The target was the bacterial CRISPR-associated endoribonuclease Cas2.

Target sequence: MDKYTRHFLVIYDIREPRRLRHIAKIMESCGRRVQKSVFEVEAPVYIINQMKSRIRDVLEEEDFVAIFKICERDWQKQVKFGPAEFMKEFEDRPFLIL

Starting binder, 70 residues: SAAEQARVWRLLADILEALYEALRARGDDPLLRRMIRVFHRIITEMFDEDNPEQRRRLARLERQYREVMQ

Predicted structure:
């Protein structure tokens, strides 16, 4: 089960330059940069959990990190939000704010 | 790569539109507003002004932003 990979898009907004560099280093070790502050991550669950823990250790109240789960059936598929679909996905959340 | 960045730009644009819909449905929600500001900034930073599709979509996203964030 640890070999089951998950696909995520990670976006962050870090207000302090030293913390920004630290978060960027964490993301570079876990995923692939697409743009400044935007990463794609394809990894087993335990790696994702380690990544989240490392990020939480750096974050301050003013910082923002969002992690979006991409559909397991197709890496390119997106989770779309709408009133009804948004509420359903809250129970099986397509994203996590750290 | 340019193609990869364009693909991600479209994904982020789709997410931003979904966030607009969520804010409209739930009303004033500080977390949704924060997420909208972050995604809007990133989409603007990644914007390729030489891409006509992105230009048209960004114009729509900017209009929607003004409508929901005011």
């Amino acid at each position: 089960m640890d070999k089951y990979t998950r696909h995520f898009l990670v976006i962050y907004d870090i207000r302090e330059p030293r913390r920004l560099r630290h978060i960027a280093k964490i993301m570079e070790s876990c995923g692939r940069r697409v743009q400044k502050s935007v990463f794609e991550v394809e990894a087993p669950v335990y790696i994702i959990n380690q990544m989240k823990s490392r990020i939480r250790d750096v974050l301050e109240e003013e910082d923002f990190v969002a992690i979006f789960k991409i559909c397991e059936r197709d890496w390119q598929k997106q989770v779309k939000f709408g009133p009804a679909e948004f509420m359903k996905e809250f129970e099986d959340r397509p994203f996590l704010i750290l | 790569s340019a193609a990869e960045q364009a693909r991600v730009w479209r994904l982020l644009a789709d997410i931003l539109e979904a966030l607009y819909e969520a804010l409209r449905a739930r009303g004033d929600d500080p977390l949704l507003r924060r997420m909208i500001r972050v995604f809007h900034r990133i989409i603007t930073e990644m914007f390729d002004e030489d891409n006509p599709e992105q230009r048209r979509r960004l114009a729509r996203l900017e209009r929607q932003y003004r409508e929901v964030m005011q």

Every structure and binding effect here was computed rather than measured.

We began with p.His40Met, at a position on the binder's second helix that made no lasting contact with the target. The mutant was predicted to bind about as tightly as the running best, our starting design, which stayed. Methionine found no partner either, which probably explained the tie.

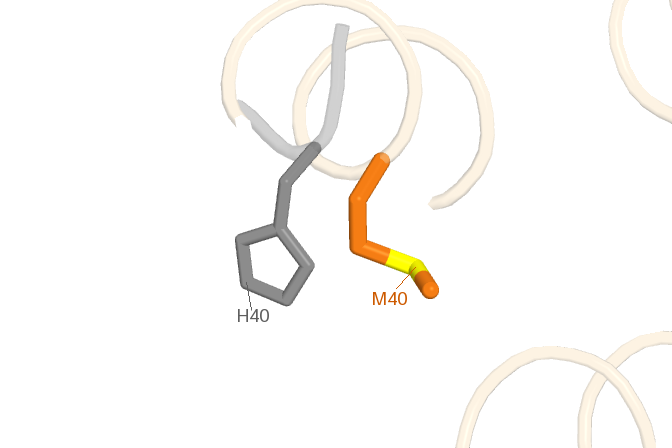
The p.His40Met site, with no target residue near enough to draw; close-ups show old side chains in gray, new ones in orange and target residues in blue. In every panel, a dashed line is a polar contact in that particular model; a bond that most other predictions lack is treated as absent in the text.

Next came p.Gln5Arg, p.Leu11Ile, p.Phe39Tyr and p.Glu45Ile. Gln5 had hydrogen-bonded to the backbone of target Val34, Leu11 had been free, Phe39 had rested against target Ile11 and Phe68, and Glu45 had grazed target Gln35. After these swaps, the binder showed a large predicted loss in affinity. It could not be placed reliably, so any blame, say on a hydroxyl entering a greasy patch, was guesswork.

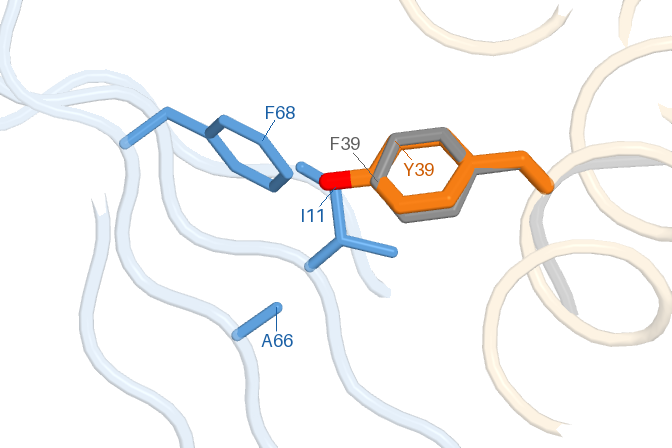
The p.Phe39Tyr swap, laid onto the earlier pose, with target Ile11, Ala66 and Phe68.

Then we had p.Arg7Lys, p.Ala22Asn, p.Arg26Thr and p.Met46Gln. Arg7 had formed a salt bridge with target Glu40 and Met46 had leaned on target Gln35, while the others had no steady partners. Judged against the running best, the set conferred greatly diminished predicted binding. No trustworthy complex emerged. Asparagine and threonine favor helices less than the residues they replaced, which may have contributed.

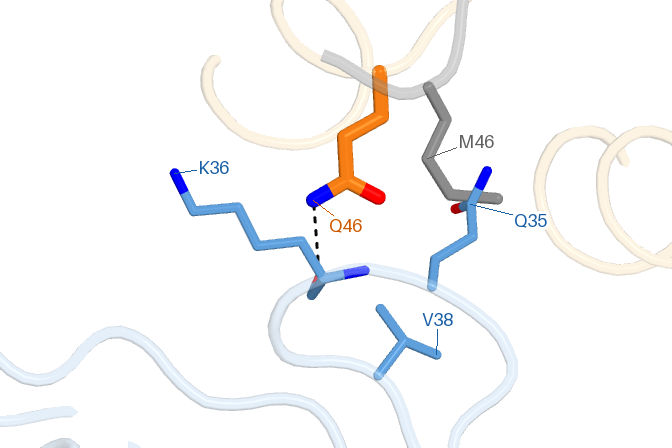
The p.Met46Gln swap with target Gln35, Lys36 and Val38.

Another mutant combined p.Ala18Ile, p.Ala25Val, p.Arg34Ser and p.Phe39Ile. Neither alanine had engaged the target. Arg34, though near target Arg15, had hydrogen-bonded to the backbone of target Glu62 and Asp63 and lain against Phe64; Phe39 had covered target Ile11 and Phe68. My read was probably a loss in affinity. The modelled pose was uncertain, but serine seemed too short to do arginine's job.

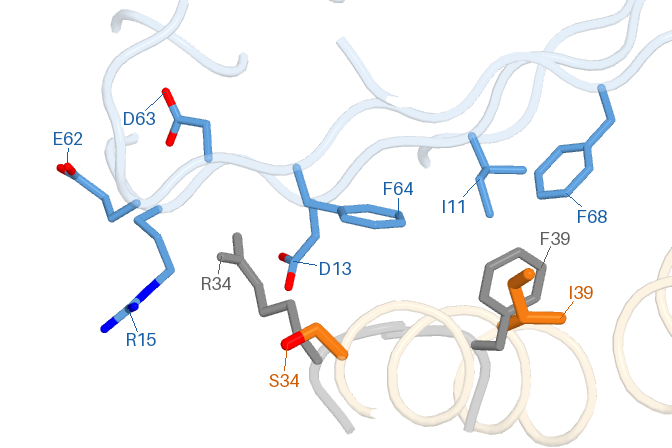
The p.Arg34Ser and p.Phe39Ile swaps with target Ile11, Glu62, Asp63, Phe64 and Phe68.

We turned to p.Leu11Val, p.Ile15Val, p.Ala18Leu and p.Val38Thr. Only Ile15, against target Phe68, and Val38, against target Asp13 and Phe64, had held steady contacts. This mutant was predicted to bind about as tightly as the running best. Val11 reached target Trp75, Val15 kept its partner, Leu18 met target Phe86, and Thr38 hydrogen-bonded to target Asp13. But binder Arg41 lost its salt bridge to Asp13 and binder Ile42 left target Ile11, so gains and losses perhaps cancelled.

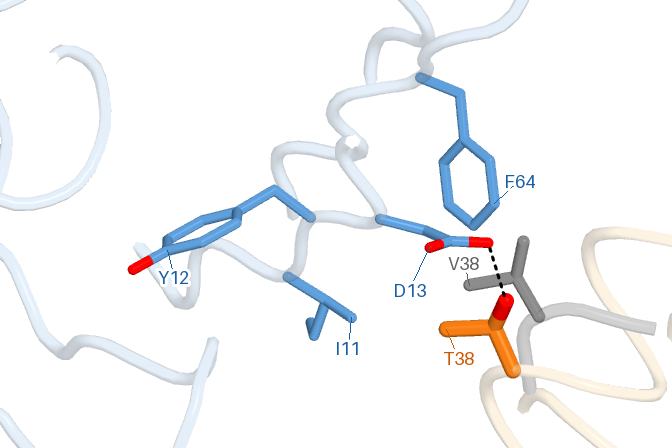
The p.Val38Thr swap with target Ile11, Tyr12, Asp13 and Phe64.

The swap p.Arg7Val replaced the arginine paired with target Glu40. Afterward, the binder showed rough parity in predicted affinity with the running best. Valine merely brushed target Gln76, so the salt bridge had apparently been worth little, as is common where water competes for the charges.

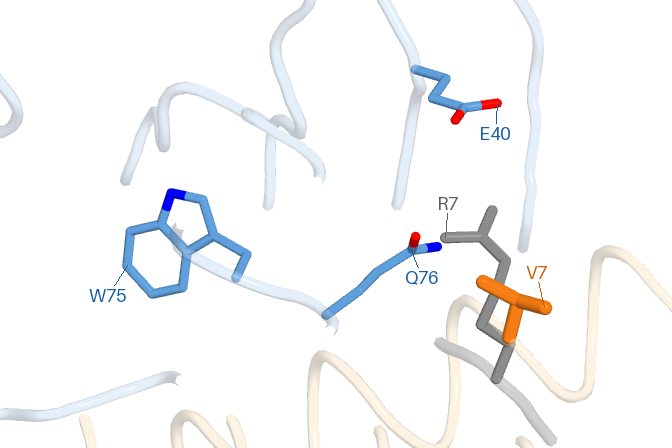
The p.Arg7Val swap with target Glu40, Trp75 and Gln76.

With p.Ala18Arg, a first-helix alanine lacking steady contacts became long and charged. Judged against the running best, it conferred improved predicted binding, and was carried forward. Arg18 only skimmed target Val79. Elsewhere, binder Arg34 gained a hydrogen bond to the backbone of target Asp13, and binder Met35 left target Phe95. The benefit may have been indirect, since the new side chain's contacts hardly explained it.

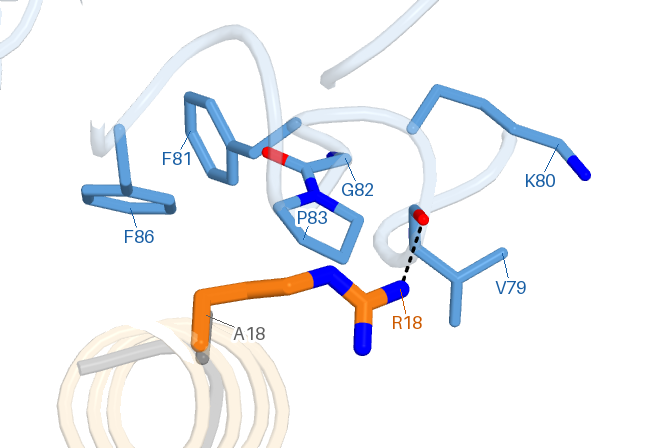
The p.Ala18Arg swap with target Val79, Lys80, Phe81 and Phe86.

Next, p.Leu31Pro changed a residue that had lightly touched target Ile97. My read was probably a large loss in affinity. Pro31 had no steady partner, and binder Arg34 traded a salt bridge with target Asp13 for a hydrogen bond to the backbone of Asp63. Proline's rigid ring may have repositioned the second helix unfavorably in this particular design.

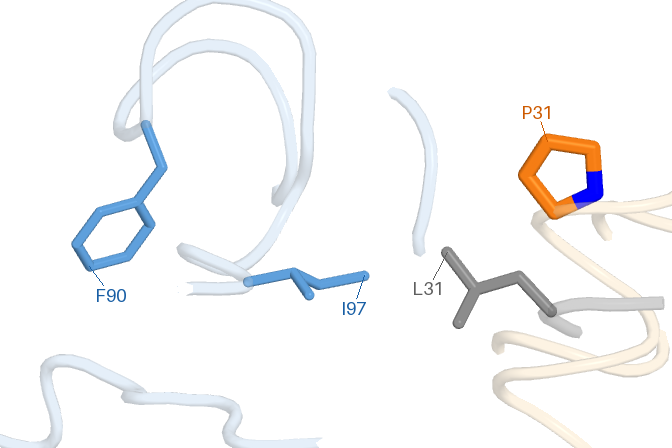
The p.Leu31Pro swap with target Phe90 and Ile97.

Farther along that helix, p.Glu45Pro replaced a glutamate that had grazed target Gln35 and Lys36. The mutant was predicted to bind less tightly than the running best. Pro45 made no lasting contact, and the binder shifted. Its Gln5 and Arg34 lost hydrogen bonds to the backbone of target Val34 and Asp13, respectively, and its Arg26 approached the like-charged target Arg93, despite some new contacts elsewhere. Proline lacks the amide hydrogen a helix uses, so distortion was plausible.

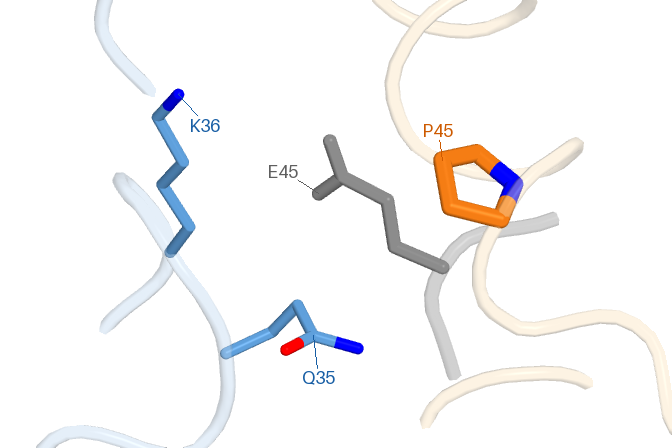
The p.Glu45Pro swap with target Gln35 and Lys36.

Then came p.Glu4Pro, p.Leu32Tyr, p.Met35Leu and p.Phe39Val. Glu4 had paired with target Arg32, Leu32 had been free, Met35 had contacted target Phe64 and Ile97, and Phe39 target Ile11 and Phe68. After these swaps, the binder showed a predicted gain in affinity and became the running best.

The pose moved. Pro4 and Val39 made only glancing contacts, but Leu35 nestled among target Phe64, Phe68, Phe95 and Ile97. Binder Tyr32 and Leu19 both reached Phe95, and binder Gln5 hydrogen-bonded to target Gln35. Binder Arg34 moved away from target Asp13 and Arg15. Better coverage of the aromatic patch seemed the likely reason, though no swap could take sole credit.

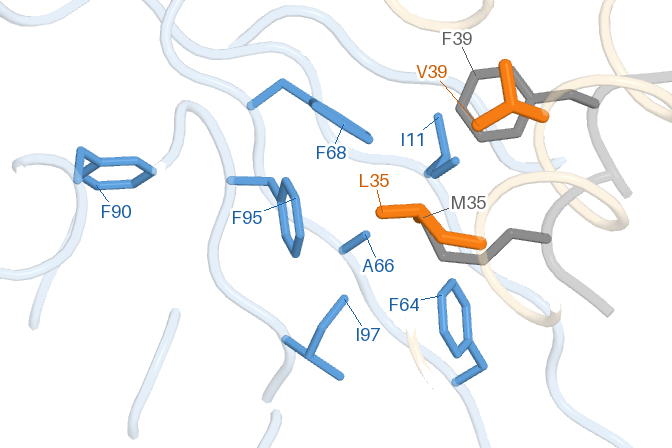
The p.Met35Leu and p.Phe39Val swaps with target Ile11, Phe64, Phe68, Phe95 and Ile97.

On that background came p.Arg7Thr, p.Ile15Met, p.Leu35Val and p.Arg41Tyr. Arg7 and Arg41 had formed salt bridges with target Glu40 and Asp13, respectively; Ile15 had touched target Phe68, and Leu35 the aromatic patch. Judged against the running best, the set conferred sharply diminished predicted binding. Met15 added target Leu9 and Val35 kept leucine's partners, but both bridges vanished, and the shifted binder lost Gln5's hydrogen bonds. Those combined polar losses probably mattered.

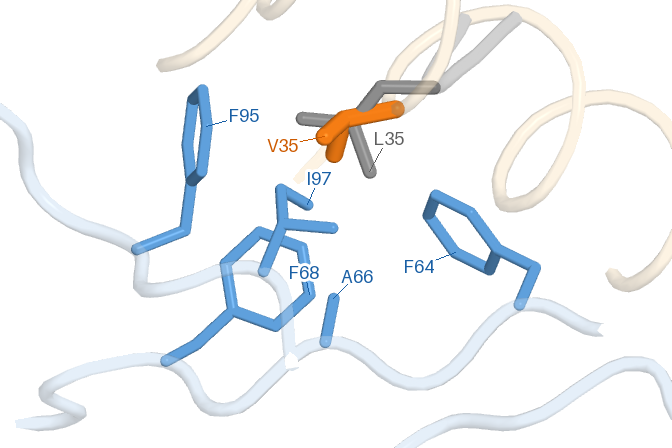
The p.Leu35Val swap with target Phe64, Phe68, Phe95 and Ile97.

We moved to p.Tyr32Trp, p.Arg34Tyr, p.Leu35Val and p.Ile42Met. Tyr32 had lain against target Phe95, Arg34 against target Glu62 and Phe64, Leu35 in the patch, and Ile42 against target Ile11 and Val38. My read was probably a large loss in affinity. The modelling gave no dependable arrangement, perhaps because so many neighboring contacts changed together.

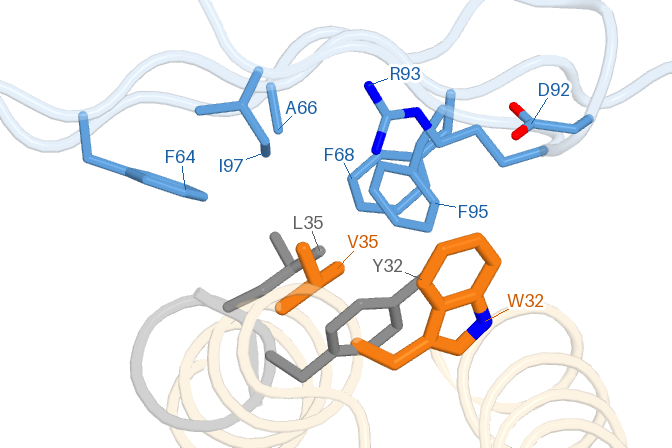
The p.Leu35Val and p.Tyr32Trp swaps with target Phe64, Phe68, Arg93, Phe95 and Ile97.

A related mutant joined p.Tyr32Trp and p.Arg34Tyr with p.Pro4Gly and p.Leu35Trp. Besides the contacts just described, Pro4 had skimmed target Arg32 and Val34. This mutant was predicted to bind far less tightly than the running best. Its placement was again unclear; tryptophan might have overfilled leucine's space, but the shared swaps were equally suspect.

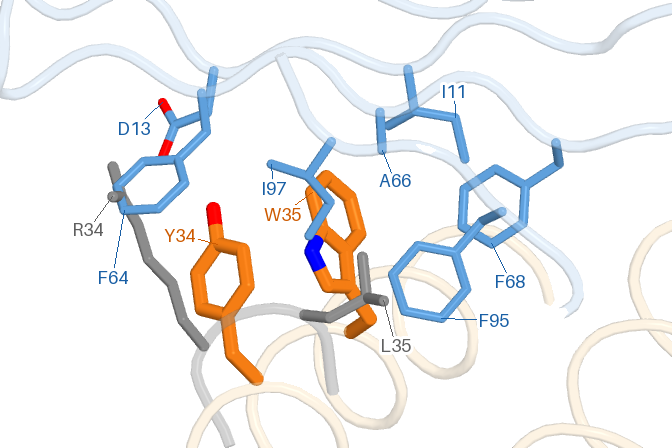
The p.Leu35Trp and p.Arg34Tyr swaps with target Asp13, Phe64, Phe68 and Phe95.

Next were p.Gln5Met, p.Leu11Val, p.Val38Thr and p.Met46Val. Gln5 had hydrogen-bonded to target Val34 and Gln35, while the others had touched target Ile70, Phe64 and Gln35, respectively. After these swaps, the binder showed a steep predicted loss in affinity. Thr38 and Val46 kept their partners, Val11's contact was faint, and binder Arg34 displaced Arg41 at target Asp13. Met5 touched target Val34 but could not supply glutamine's hydrogen bonds, a likely contributor.

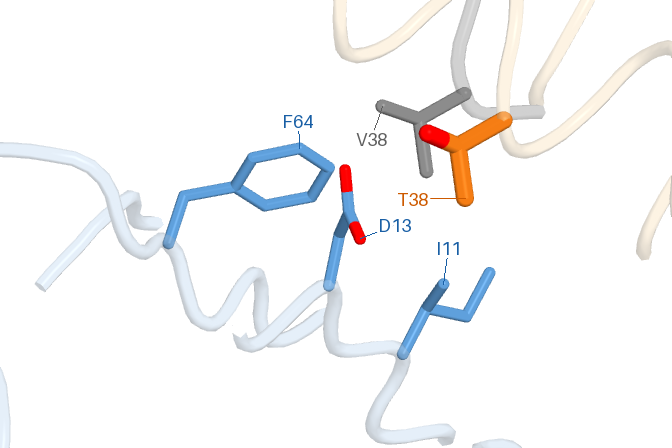
The p.Val38Thr swap with target Ile11, Asp13 and Phe64.

Then we had p.Arg7Leu, p.Arg34Val, p.Leu35Phe and p.Val39Phe. The arginines had engaged target Glu40 and the Glu62 backbone, Leu35 the aromatic patch, and Val39, faintly, target Ile11 and Phe68. Judged against the running best, these conferred much weaker predicted binding. No convincing complex formed. Crowding by the added rings and the loss of Arg34 were both plausible causes.

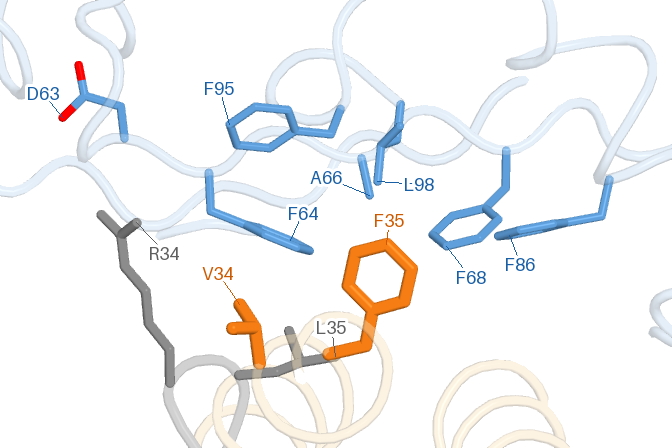
The p.Leu35Phe and p.Arg34Val swaps with target Asp63, Phe64, Phe68 and Phe95.

The swap p.Ile42Leu rearranged a side chain resting on target Ile11 and Val38. My read was probably no real difference in affinity. Leucine kept the same partners, suggesting that either branching pattern suited this greasy spot.

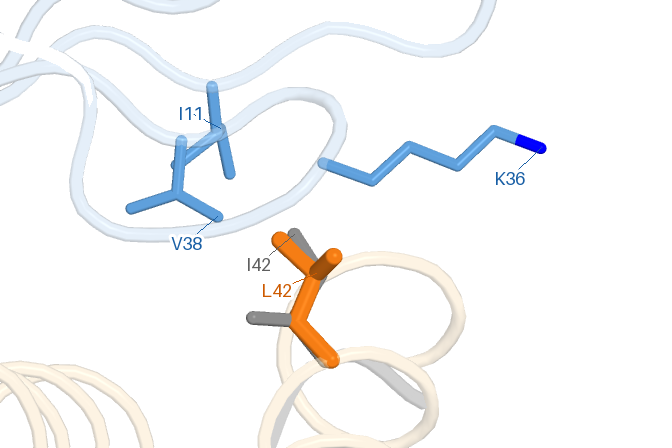
The p.Ile42Leu swap with target Ile11, Lys36 and Val38.

Another mutant carried p.Leu11Phe, p.Ala22Glu, p.Leu31Pro and p.Val39Ala. Leu11 had touched target Ile70, and Ala22 nothing steadily. Leu31 had brushed target Arg93, Phe95 and Ile97, and Val39 target Ile11 and Phe68. The mutant was predicted to bind more tightly than the running best, and replaced it.

Phe11 spanned target Leu9, Phe68 and Ile70. Binder Leu12 reached target Phe68, and binder Ile15 and Arg18 met target Pro94. Glu22 stayed free, while Pro31 and Ala39 made slight contacts. Broader hydrophobic burial along the first helix probably helped, though no swap was isolated. Notably, the proline that had hurt alone was tolerated in this setting.

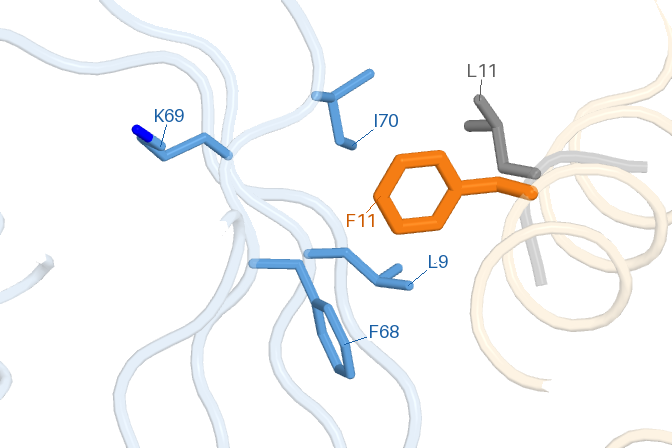
The p.Leu11Phe swap with target Leu9, Phe68, Lys69 and Ile70.

From there came p.Phe11Val, p.Arg18Phe, p.Leu35Lys and p.Met46Trp. Phe11 had covered target Leu9, Phe68 and Ile70, Arg18 target Pro94, Leu35 the aromatic patch, and Met46 target Gln35. After these swaps, the binder showed a large predicted loss in affinity. The pose slid, and binder Gln5 lost its hydrogen bonds. Phe18 and Trp46 found new partners, but Val11 kept only Phe68 and Lys35 hardly engaged the patch, probably because burying a charge there was costly.

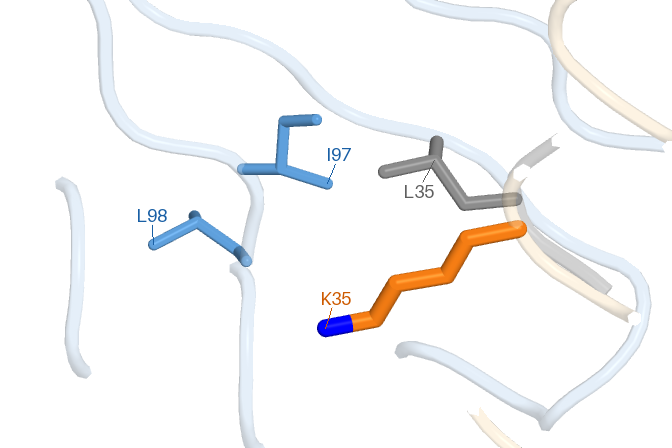
The p.Leu35Lys swap, with the old binder laid onto the new pose, beside target Ile97 and Leu98.

With p.Leu35Ala, we shortened the side chain lying against target Phe64, Phe68 and Phe95. Judged against the running best, it conferred diminished predicted binding. Alanine reached only Phe64, and binder Leu12 and Ile15 let go of target Phe68 and Pro94, respectively. Leucine had apparently both filled the patch and steadied the neighboring helix against the target.

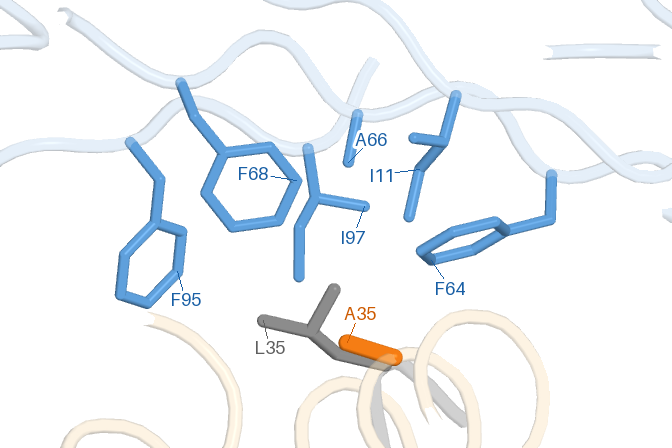
The p.Leu35Ala swap with target Phe64, Phe68, Phe95 and Ile97.

The overall best therefore carried p.Glu4Pro, p.Leu11Phe, p.Ala18Arg, p.Ala22Glu, p.Leu31Pro, p.Leu32Tyr, p.Met35Leu and p.Phe39Ala. It had a confidently modelled interface and was predicted to bind far better than the start.

Final binder: SAAPQARVWRFLADILERLYEELRARGDDPPYRRLIRVAHRIITEMFDEDNPEQRRRLARLERQYREVMQ

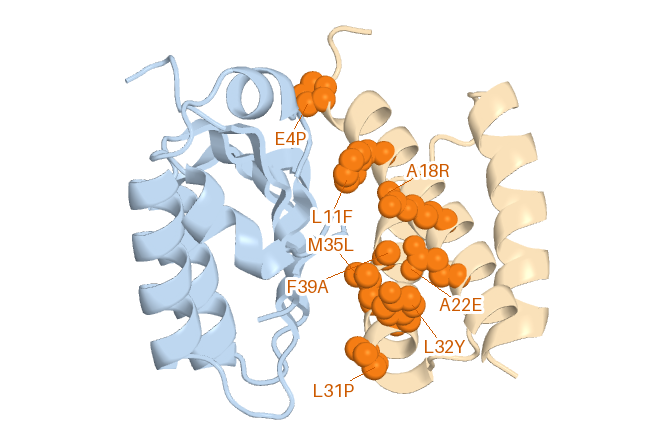
The whole final complex, with the target pale blue, the binder pale orange, and side chains that differ from the start as orange spheres.

So what did this target want? The predictions favored hydrophobic coverage of its strand residues, especially Phe64, Phe68 and Phe95. On the binder, that meant leucine at 35, with Phe11, Leu12, Ile15, Leu19 and Tyr32 around it, a small residue at 39, and isoleucine or leucine at 42. Arginine at 18 helped even alone.

Around that core, the predictions favored keeping binder Gln5 and Arg34 for hydrogen bonds to the target's backbone, Arg41 for target Asp13, and Met46 against target Gln35, although these were only ever replaced in combination. Binder positions 7 and 40 each tolerated a swap. The predictions argued against alanine at 35, against mutants carrying valine, lysine or an aromatic there, and against proline at 45, while proline at 31 depended on the rest of the design.